# Designing a nanobody against a helix and strand of acylphosphatase

A helix lying beside an exposed strand poses a mixed chemical problem. Backbone groups need hydrogen-bond partners, nonpolar side chains need cover, and the charges among them must either be paired or left in water. The target here is an acylphosphatase from an unclassified Bacteroidota organism, and the binder is a nanobody. All structures and outcomes below are computed, and none comes from a measurement.

Target sequence: MNSVSRVRIVITGNAQRVGFRHRAFQAAVALGITGKAMYVDQSLVIEAEGNDSDLGMFISWCHKGPAGSVIDNIEVVAIEKLHSKSFDIVSGVLAAKPLVTINV

Starting nanobody: DVQLVESGGGLVHPGGSLRLSCAASGRNSSRYPMGWFRQAPGKDREFVAAILPDTGLAYYADSVQGRFTISRDNDKNSVYLQMNSLKPEDTAVYYCAASRANRWNKRGDSLDYWGRGTQVTVSS

The two are predicted to dock like this:
Amino acid sequence: MNSVSRVRIVITGNAQRVGFRHRAFQAAVALGITGKAMYVDQSLVIEAEGNDSDLGMFISWCHKGPAGSVIDNIEVVAIEKLHSKSFDIVSGVLAAKPLVTINV
Amino acid sequence: DVQLVESGGGLVHPGGSLRLSCAASGRNSSRYPMGWFRQAPGKDREFVAAILPDTGLAYYADSVQGRFTISRDNDKNSVYLQMNSLKPEDTAVYYCAASRANRWNKRGDSLDYWGRGTQVTVSS
Repeated sequence: MNSVSRVRIVITGNAQRVGFRHRAFQAAVALGITGKAMYVDQSLVIEAEGNDSDLGMFISWCHKGPAGSVIDNIEVVAIEKLHSKSFDIVSGVLAAKPLVTINV
Repeated sequence: DVQLVESGGGLVHPGGSLRLSCAASGRNSSRYPMGWFRQAPGKDREFVAAILPDTGLAYYADSVQGRFTISRDNDKNSVYLQMNSLKPEDTAVYYCAASRANRWNKRGDSLDYWGRGTQVTVSS
């Protein structure tokens, strides 16, 4: 019996301008979801772990977002559970993996 | 490969219910994320609901949350959409879709398999 799942959610649009990361933290705490949220370039990346019912409600909330949200896309990928104990905000804006050109 | 066949569409009055079915065939179809999109005349196709494999994890567009329920029967290789409290704005062609990757996206542009669609009309 598997009652807990973990997903990675990638949201594109205006997430930074509407404070989506912090609102996702608030929604996660309200639903008992653990994991983390971070901005990567123009995207919001969330890892979310919880029981299937609460996690489904959290993912559904992400499709609405905070007031003023413009959501271009949401991608959801099932990932391996980490048994996270809290939901953390990763401060700042991270860069996606840079391309490195190597002359040989 | 994977084929998806929708059924269960029809005409219903506002407040009514319908149940859509999507029969999947092909190798490993029970391992794929599956779900529903819809397209009303003159509008872009929009996400409705998704269900991930193995866990039954399901989630919904805001416009249908609380009214629609997606479910999966792995023995029949089928996915269902129970639609309750139907409104005229739910009128659309409903498409079943699936992804070979363990991912689902709202735009649907990376989903690999699509059915031909089934018409749902909600009208007095």

Residues are numbered sequentially along each chain, without an antibody numbering scheme. The nanobody's CDR2 loop and nearby framework face the target helix that carries D52 to K64, while CDR3 runs along the target strand from D72 to A78. Every mutation is in the nanobody, and each trial is built on and compared with the current lead, initially the starting design.

## CDR2 and the helix face

Trial 1, Y59K+R107I, ranks far lower than the starting design. The binder's Y59, in CDR2, lies across target G56, I59, S60, H63 and V76, while its R107, in CDR3, rests against target D72 and N73. The variant has no reliable docked arrangement, so its contacts are unknown. Lysine offers no flat ring to cover the helix and isoleucine no charge to complement the aspartate, but this trial cannot separate the two effects.

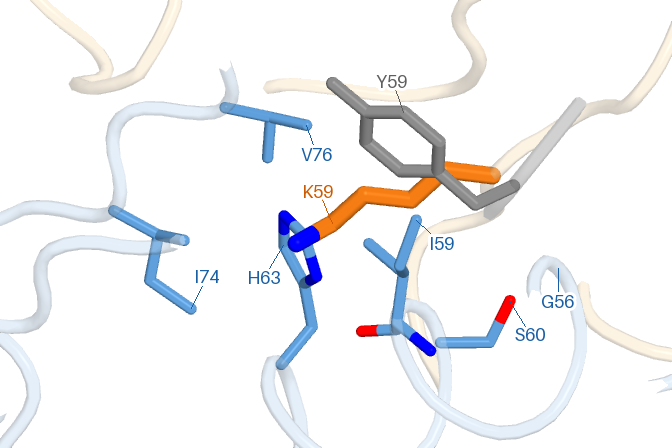
Y59K is laid onto the earlier design's pose near target G56, I59, S60, H63 and V76, with the old side chain gray, the new one orange and target residues blue. Each close-up shows one of several predicted models, with close polar atoms joined by dashes; a bond that most other predictions lack is treated as absent in the text.

In trial 2, L52V makes the modelled interaction much weaker, and no dependable complex emerges. The binder's L52, in CDR2, only grazes target V7, V76 and A78, so its contacts hardly explain the loss. A shorter side chain that branches next to the backbone may support the loop less well.

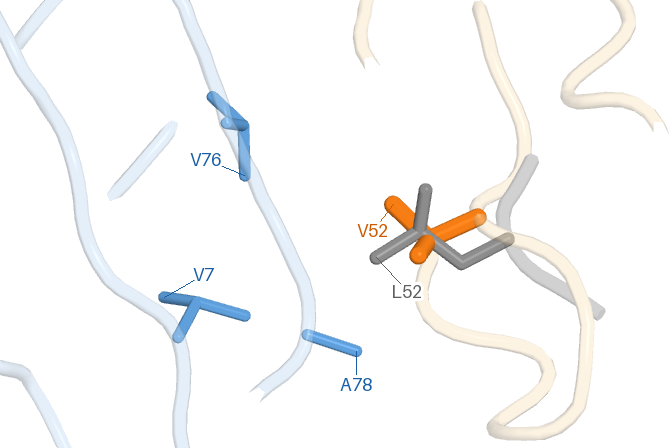
L52V is shown with target V7, V76 and A78.

Y59I+N105Y, in trial 3, also scores far below the current lead. Isoleucine removes the binder's ring from the helix, while tyrosine adds bulk where CDR3 residue N105 sits against target E75. Either could spoil the fit, and the placement of this variant is too uncertain to tell which.

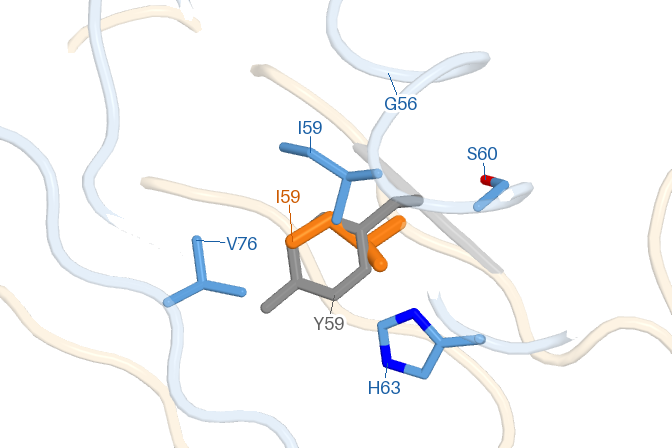
Y59I is superimposed on the earlier pose beside target G56, I59, S60, H63 and V76.

## CDR3 along the target strand

With N102D+W104L in trial 4, predicted binding is greatly reduced. The binder's N102 only brushes target V76, V77 and A78, and its W104 forms a backbone-to-backbone hydrogen bond with V76. The variant cannot be placed reliably. A negative charge beside these nonpolar residues may be costly, although the smaller side chain at position 104 could also matter.

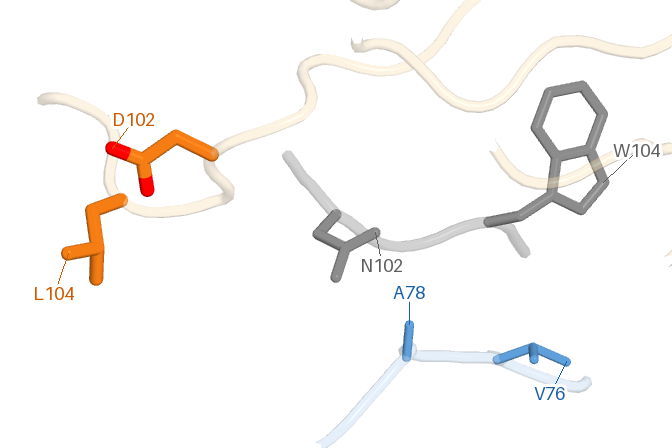
N102D+W104L is laid onto the earlier pose near target V76 and A78.

Trial 5 tests R107I alone, and predicted affinity is much lower. The binder's arginine lies against target D72 and N73 and bonds to N73 through its own backbone, whereas the isoleucine variant finds no convincing pose. A long, positive side chain plausibly suits this polar, acidic spot. This mutation could by itself account for trial 1, which leaves the effect of Y59K unresolved.

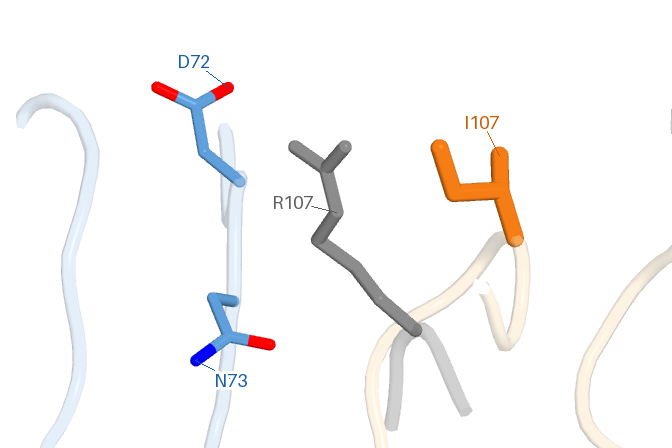
R107I is shown with target D72 and N73.

R103L ranks far lower in trial 6. The binder's R103 does two jobs, packing against target E75 and V77 and forming a salt bridge with E75. Leucine could offer nonpolar contact but cannot pair with a carboxylate, which may be why no trustworthy complex is found.

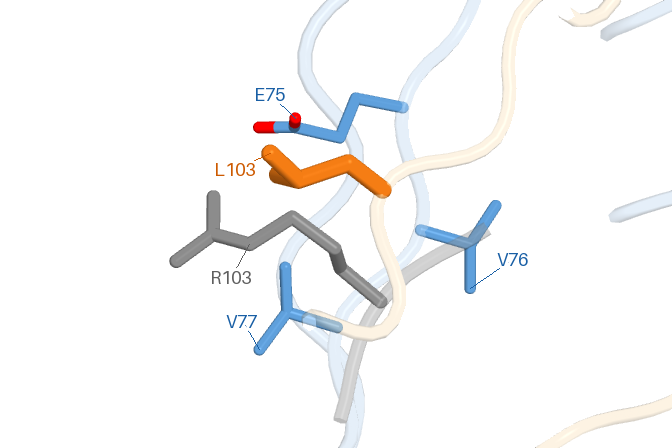
R103L is overlaid on the earlier pose with target E75, V76 and V77.

Trial 7 combines T55P+R103Q, and the modelled interaction gets much weaker. The binder's T55, in CDR2, has only marginal contact with target S5 and D52, but proline would restrict the loop's backbone. Glutamine at position 103 stays polar yet lacks the charge that pairs with target E75. The docking is uncertain, and either mutation could be responsible.

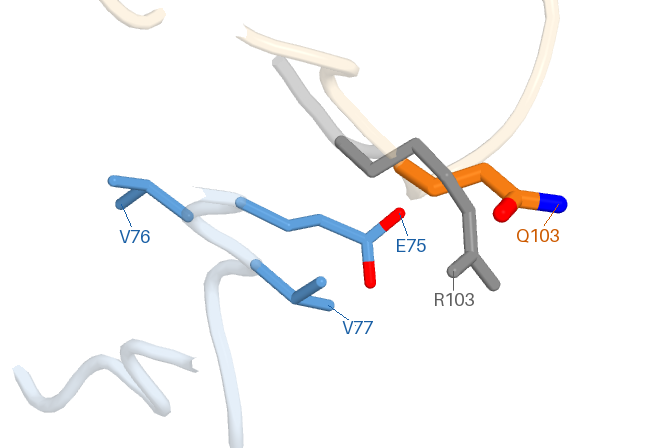
R103Q is laid onto the earlier pose beside target E75, V76 and V77.

In trial 8, T55S+W104I scores above the starting design and becomes the current lead. The binder's S55 stays at the fringe, brushing target S3 as well as S5 and D52, and I104 keeps the backbone hydrogen bond to target V76. Nearby, binder K106 leaves target H63 and gains a hydrogen bond to the backbone of I71. Tryptophan is evidently dispensable. Isoleucine favors extended backbones and may suit the strand pairing, but neither mutation can be credited alone.

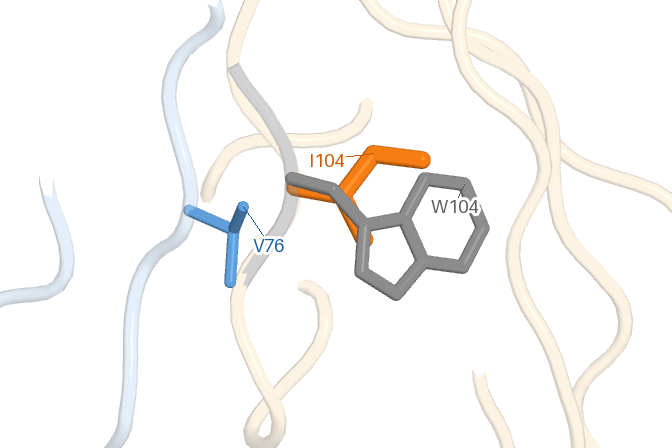
W104I is shown next to target V76.

## Around the start of the helix

G56L, in trial 9, leaves predicted binding essentially unchanged and is not kept. The binder's G56, in CDR2, hydrogen-bonds to target D52 through its backbone, and leucine does the same. The larger side chain seems to find room without adding anything useful.

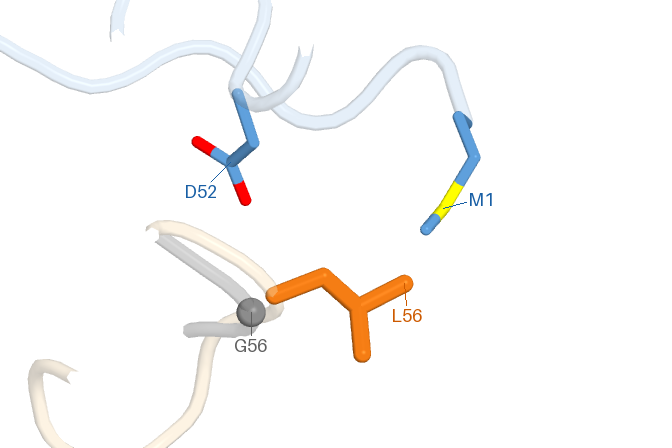
G56L is shown with target M1 and D52.

Predicted affinity is far lower for L57F+R103Q in trial 10. The binder's L57, in CDR2, nestles against target D52, L55 and I59, where a rigid ring may not fit. The second mutation again removes the positive partner of target E75. With no reliable pose, their contributions cannot be separated.

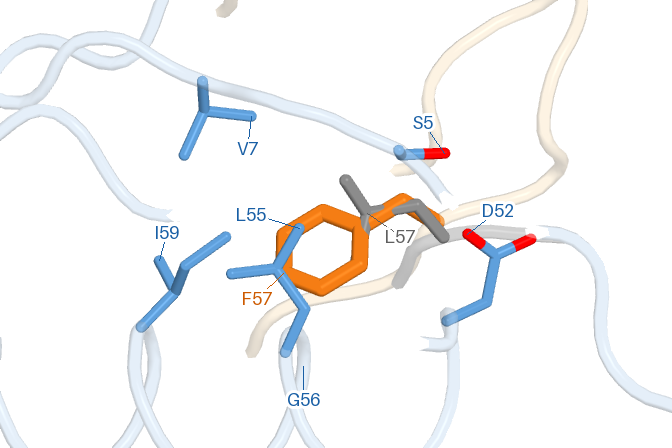
L57F is superimposed on the earlier pose among target S5, V7, D52, L55 and I59.

Trial 11 isolates R103Q, which ranks far below the current lead. Here the complex can be inspected: the binder's glutamine still touches target V77 but loses both the packing and the salt bridge with E75. Binder K106 gains contact with target N73, while binder G56 loses its hydrogen bond to target D52. Since neither leucine nor glutamine can stand in for arginine, its charge and reach probably matter. This mutation may also be enough to explain trials 7 and 10.

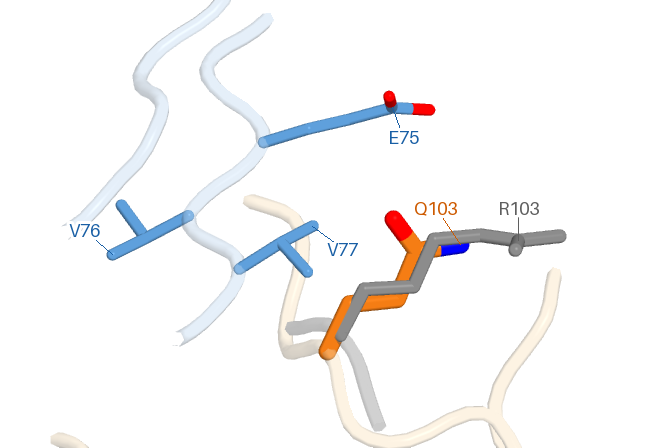
R103Q is shown beside target E75, V76 and V77.

With L57W in trial 12, the modelled interaction gets far weaker. The binder's leucine packing against target D52, L55 and I59 gives way to an uncertain placement. Tryptophan is also hydrophobic, so the likely difficulty is the size and shape of its double ring.

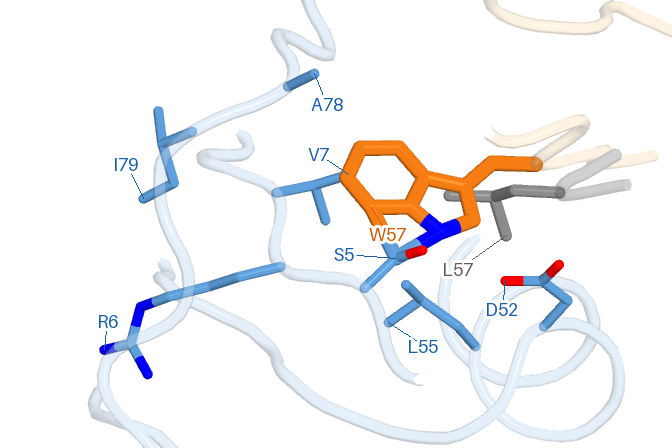
L57W is shown among target S5, V7, D52, L55 and A78.

## Strand pairing and the neighboring loops

N105V scores far below the current lead in trial 13. The binder's valine touches target N73 and E75, just as asparagine does, but its neighbors shift. Binder R103 loses contact with target V77, and K106 loses its packing on I74 and its bond to the I71 backbone. Contacts appear on the helix instead: binder Y59 with target G56, K106 with H63, and a salt bridge from binder D62 to target K64. A branched, nonpolar residue may unsettle CDR3 on the strand in a way these gains cannot offset.

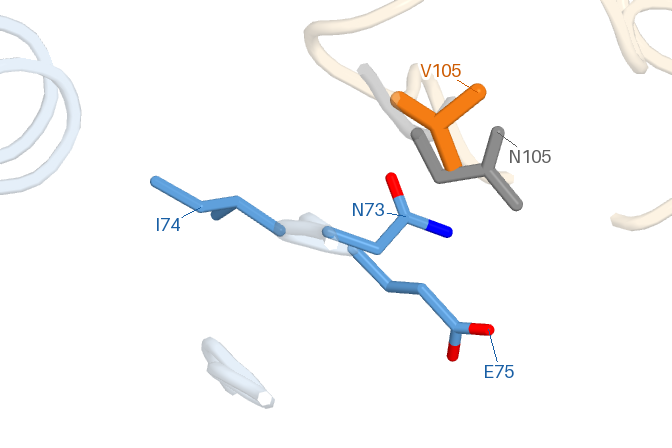
N105V is shown with target N73, I74 and E75.

In trial 14, K106I improves predicted binding and is carried forward. The binder's isoleucine keeps the packing and backbone pairing with target I74 and now also packs against N73. Lysine's hydrogen bond to the target I71 backbone disappears, as do the bonds from the backbones of binder residues 106 and 107 to target N73. A compact, strand-favoring side chain beside I74 may be worth more than these bonds, especially as lysine is flexible and costly to strip of water.

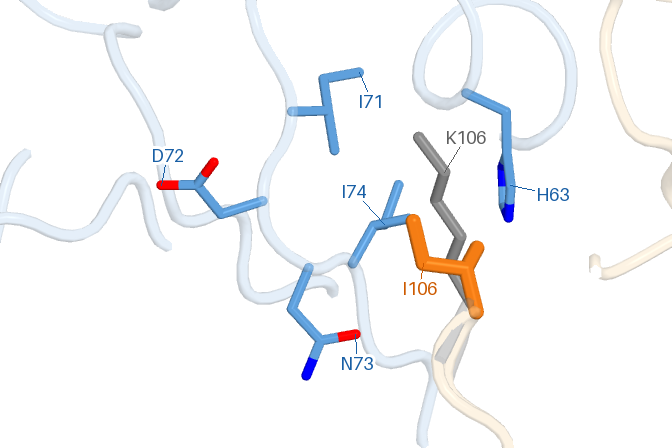
K106I is shown among target H63, I71, D72, N73 and I74.

Trial 15 tries L57F alone, and it ranks far lower. The binder's leucine again sits against target D52, L55 and I59, while the phenylalanine variant has no credible pose. Both aromatic replacements fare badly, suggesting a space suited to a medium-sized aliphatic group.

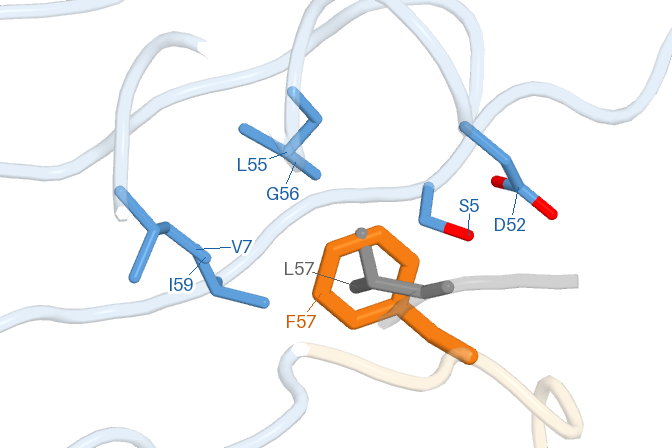
L57F is shown among target S5, V7, D52, L55 and I59.

N105V returns in trial 16, now alongside I106, and predicted affinity is again much lower. In the current lead, the binder's N105 packs against target N73 and E75 and also hydrogen-bonds to E75. Valine has no side-chain donor, and the variant does not dock reliably. That bond cannot be the whole explanation, since it is absent from the lead used in trial 13. Asparagine's shape and general polarity probably count too.

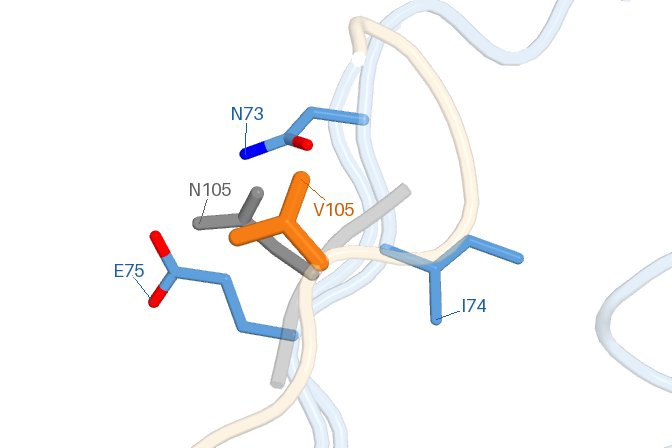
N105V is shown beside target N73, I74 and E75.

With N102G in trial 17, the modelled interaction gets stronger, and this variant becomes the current lead. The binder's N102 at this stage hydrogen-bonds to the backbone of target A78, whereas glycine only skims V76, V77 and A78. The contacts do not explain the gain. Glycine may let CDR3 turn with less strain.

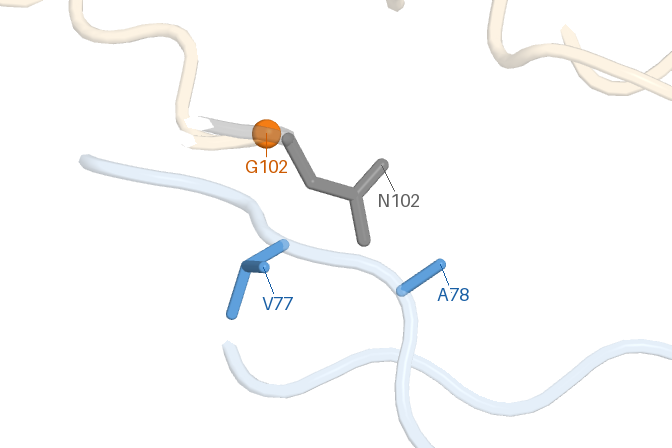
N102G is shown near target V77 and A78.

N105S+I106R ranks lower in trial 18. The binder's serine still touches target E75 but loses the hydrogen bond to it and the contact with N73. Arginine keeps the pairing with target I74 and reaches H63 and I71, packing on both and bonding to their backbones. The backbones of binder residues 106 and 107 also regain bonds to target N73. These additions bring no net benefit, though the cost could lie in either mutation.

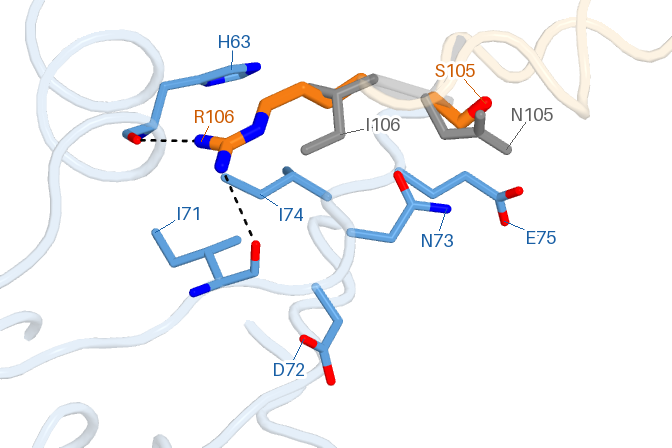
N105S+I106R is shown with target H63, I71, N73, I74 and E75.

For I106Y in trial 19, predicted binding is greatly reduced. The binder's tyrosine retains isoleucine's contacts with target N73 and I74, extends to H63 and I71, and hydrogen-bonds to the I71 backbone. Meanwhile, binder N105 loses its bond to target E75. The bulky ring may gain its reach at the expense of the neighboring fit along the strand.

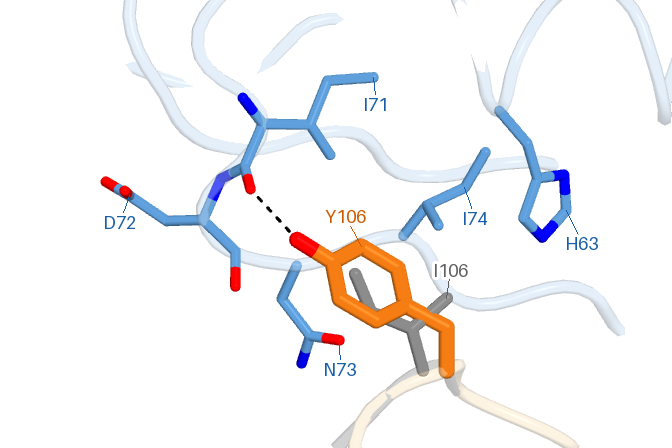
I106Y is shown among target H63, I71, D72, N73 and I74.

## The assembled interface

The best design overall comes from trial 17 and carries T55S+N102G+W104I+K106I. It ranks far higher than the starting nanobody, and its interface is predicted with confidence.

Final nanobody: DVQLVESGGGLVHPGGSLRLSCAASGRNSSRYPMGWFRQAPGKDREFVAAILPDSGLAYYADSVQGRFTISRDNDKNSVYLQMNSLKPEDTAVYYCAASRAGRINIRGDSLDYWGRGTQVTVSS

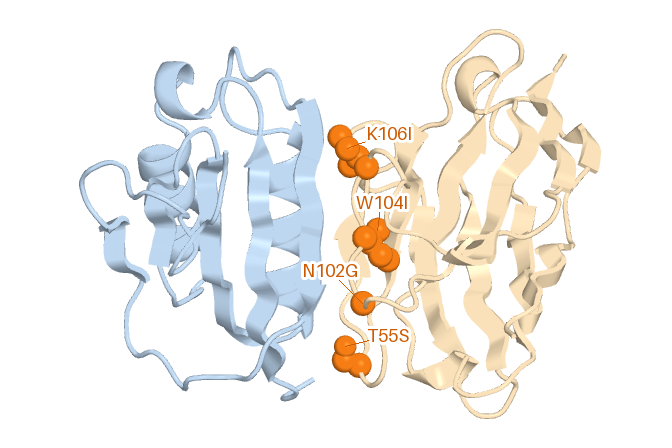
The whole final complex is shown with the target pale blue, the binder pale orange and the side chains that differ from the start as orange spheres.

Along the strand, the predictions favor a CDR3 that pairs its backbone with target V76 and I74 through binder positions 104 and 106. Isoleucine serves at both, although its benefit is isolated only at 106. Around that pairing, they favor arginine at binder position 103 for a salt bridge with target E75, asparagine at 105 beside N73 and E75, arginine at 107 beside D72 and N73, and glycine at 102.

On the helix side, they favor keeping binder L57 against target D52, L55 and I59, and keeping binder L52 despite its scant contact. Binder Y59 covers target I59, H63 and V76, but is never replaced on its own. Binder position 56 bonds through its backbone and accepts glycine or leucine. The framework contacts, binder F47 with target H63, Y60 and Q65 with S60, and D62 with K64, remain untested.

The predictions disfavor aromatic rings at binder positions 57 and 106, neutral replacements for R103, and branched nonpolar residues at 105 and 107. On this target, a close fit along the strand and a charged partner for E75 appear to matter more than extra contacts.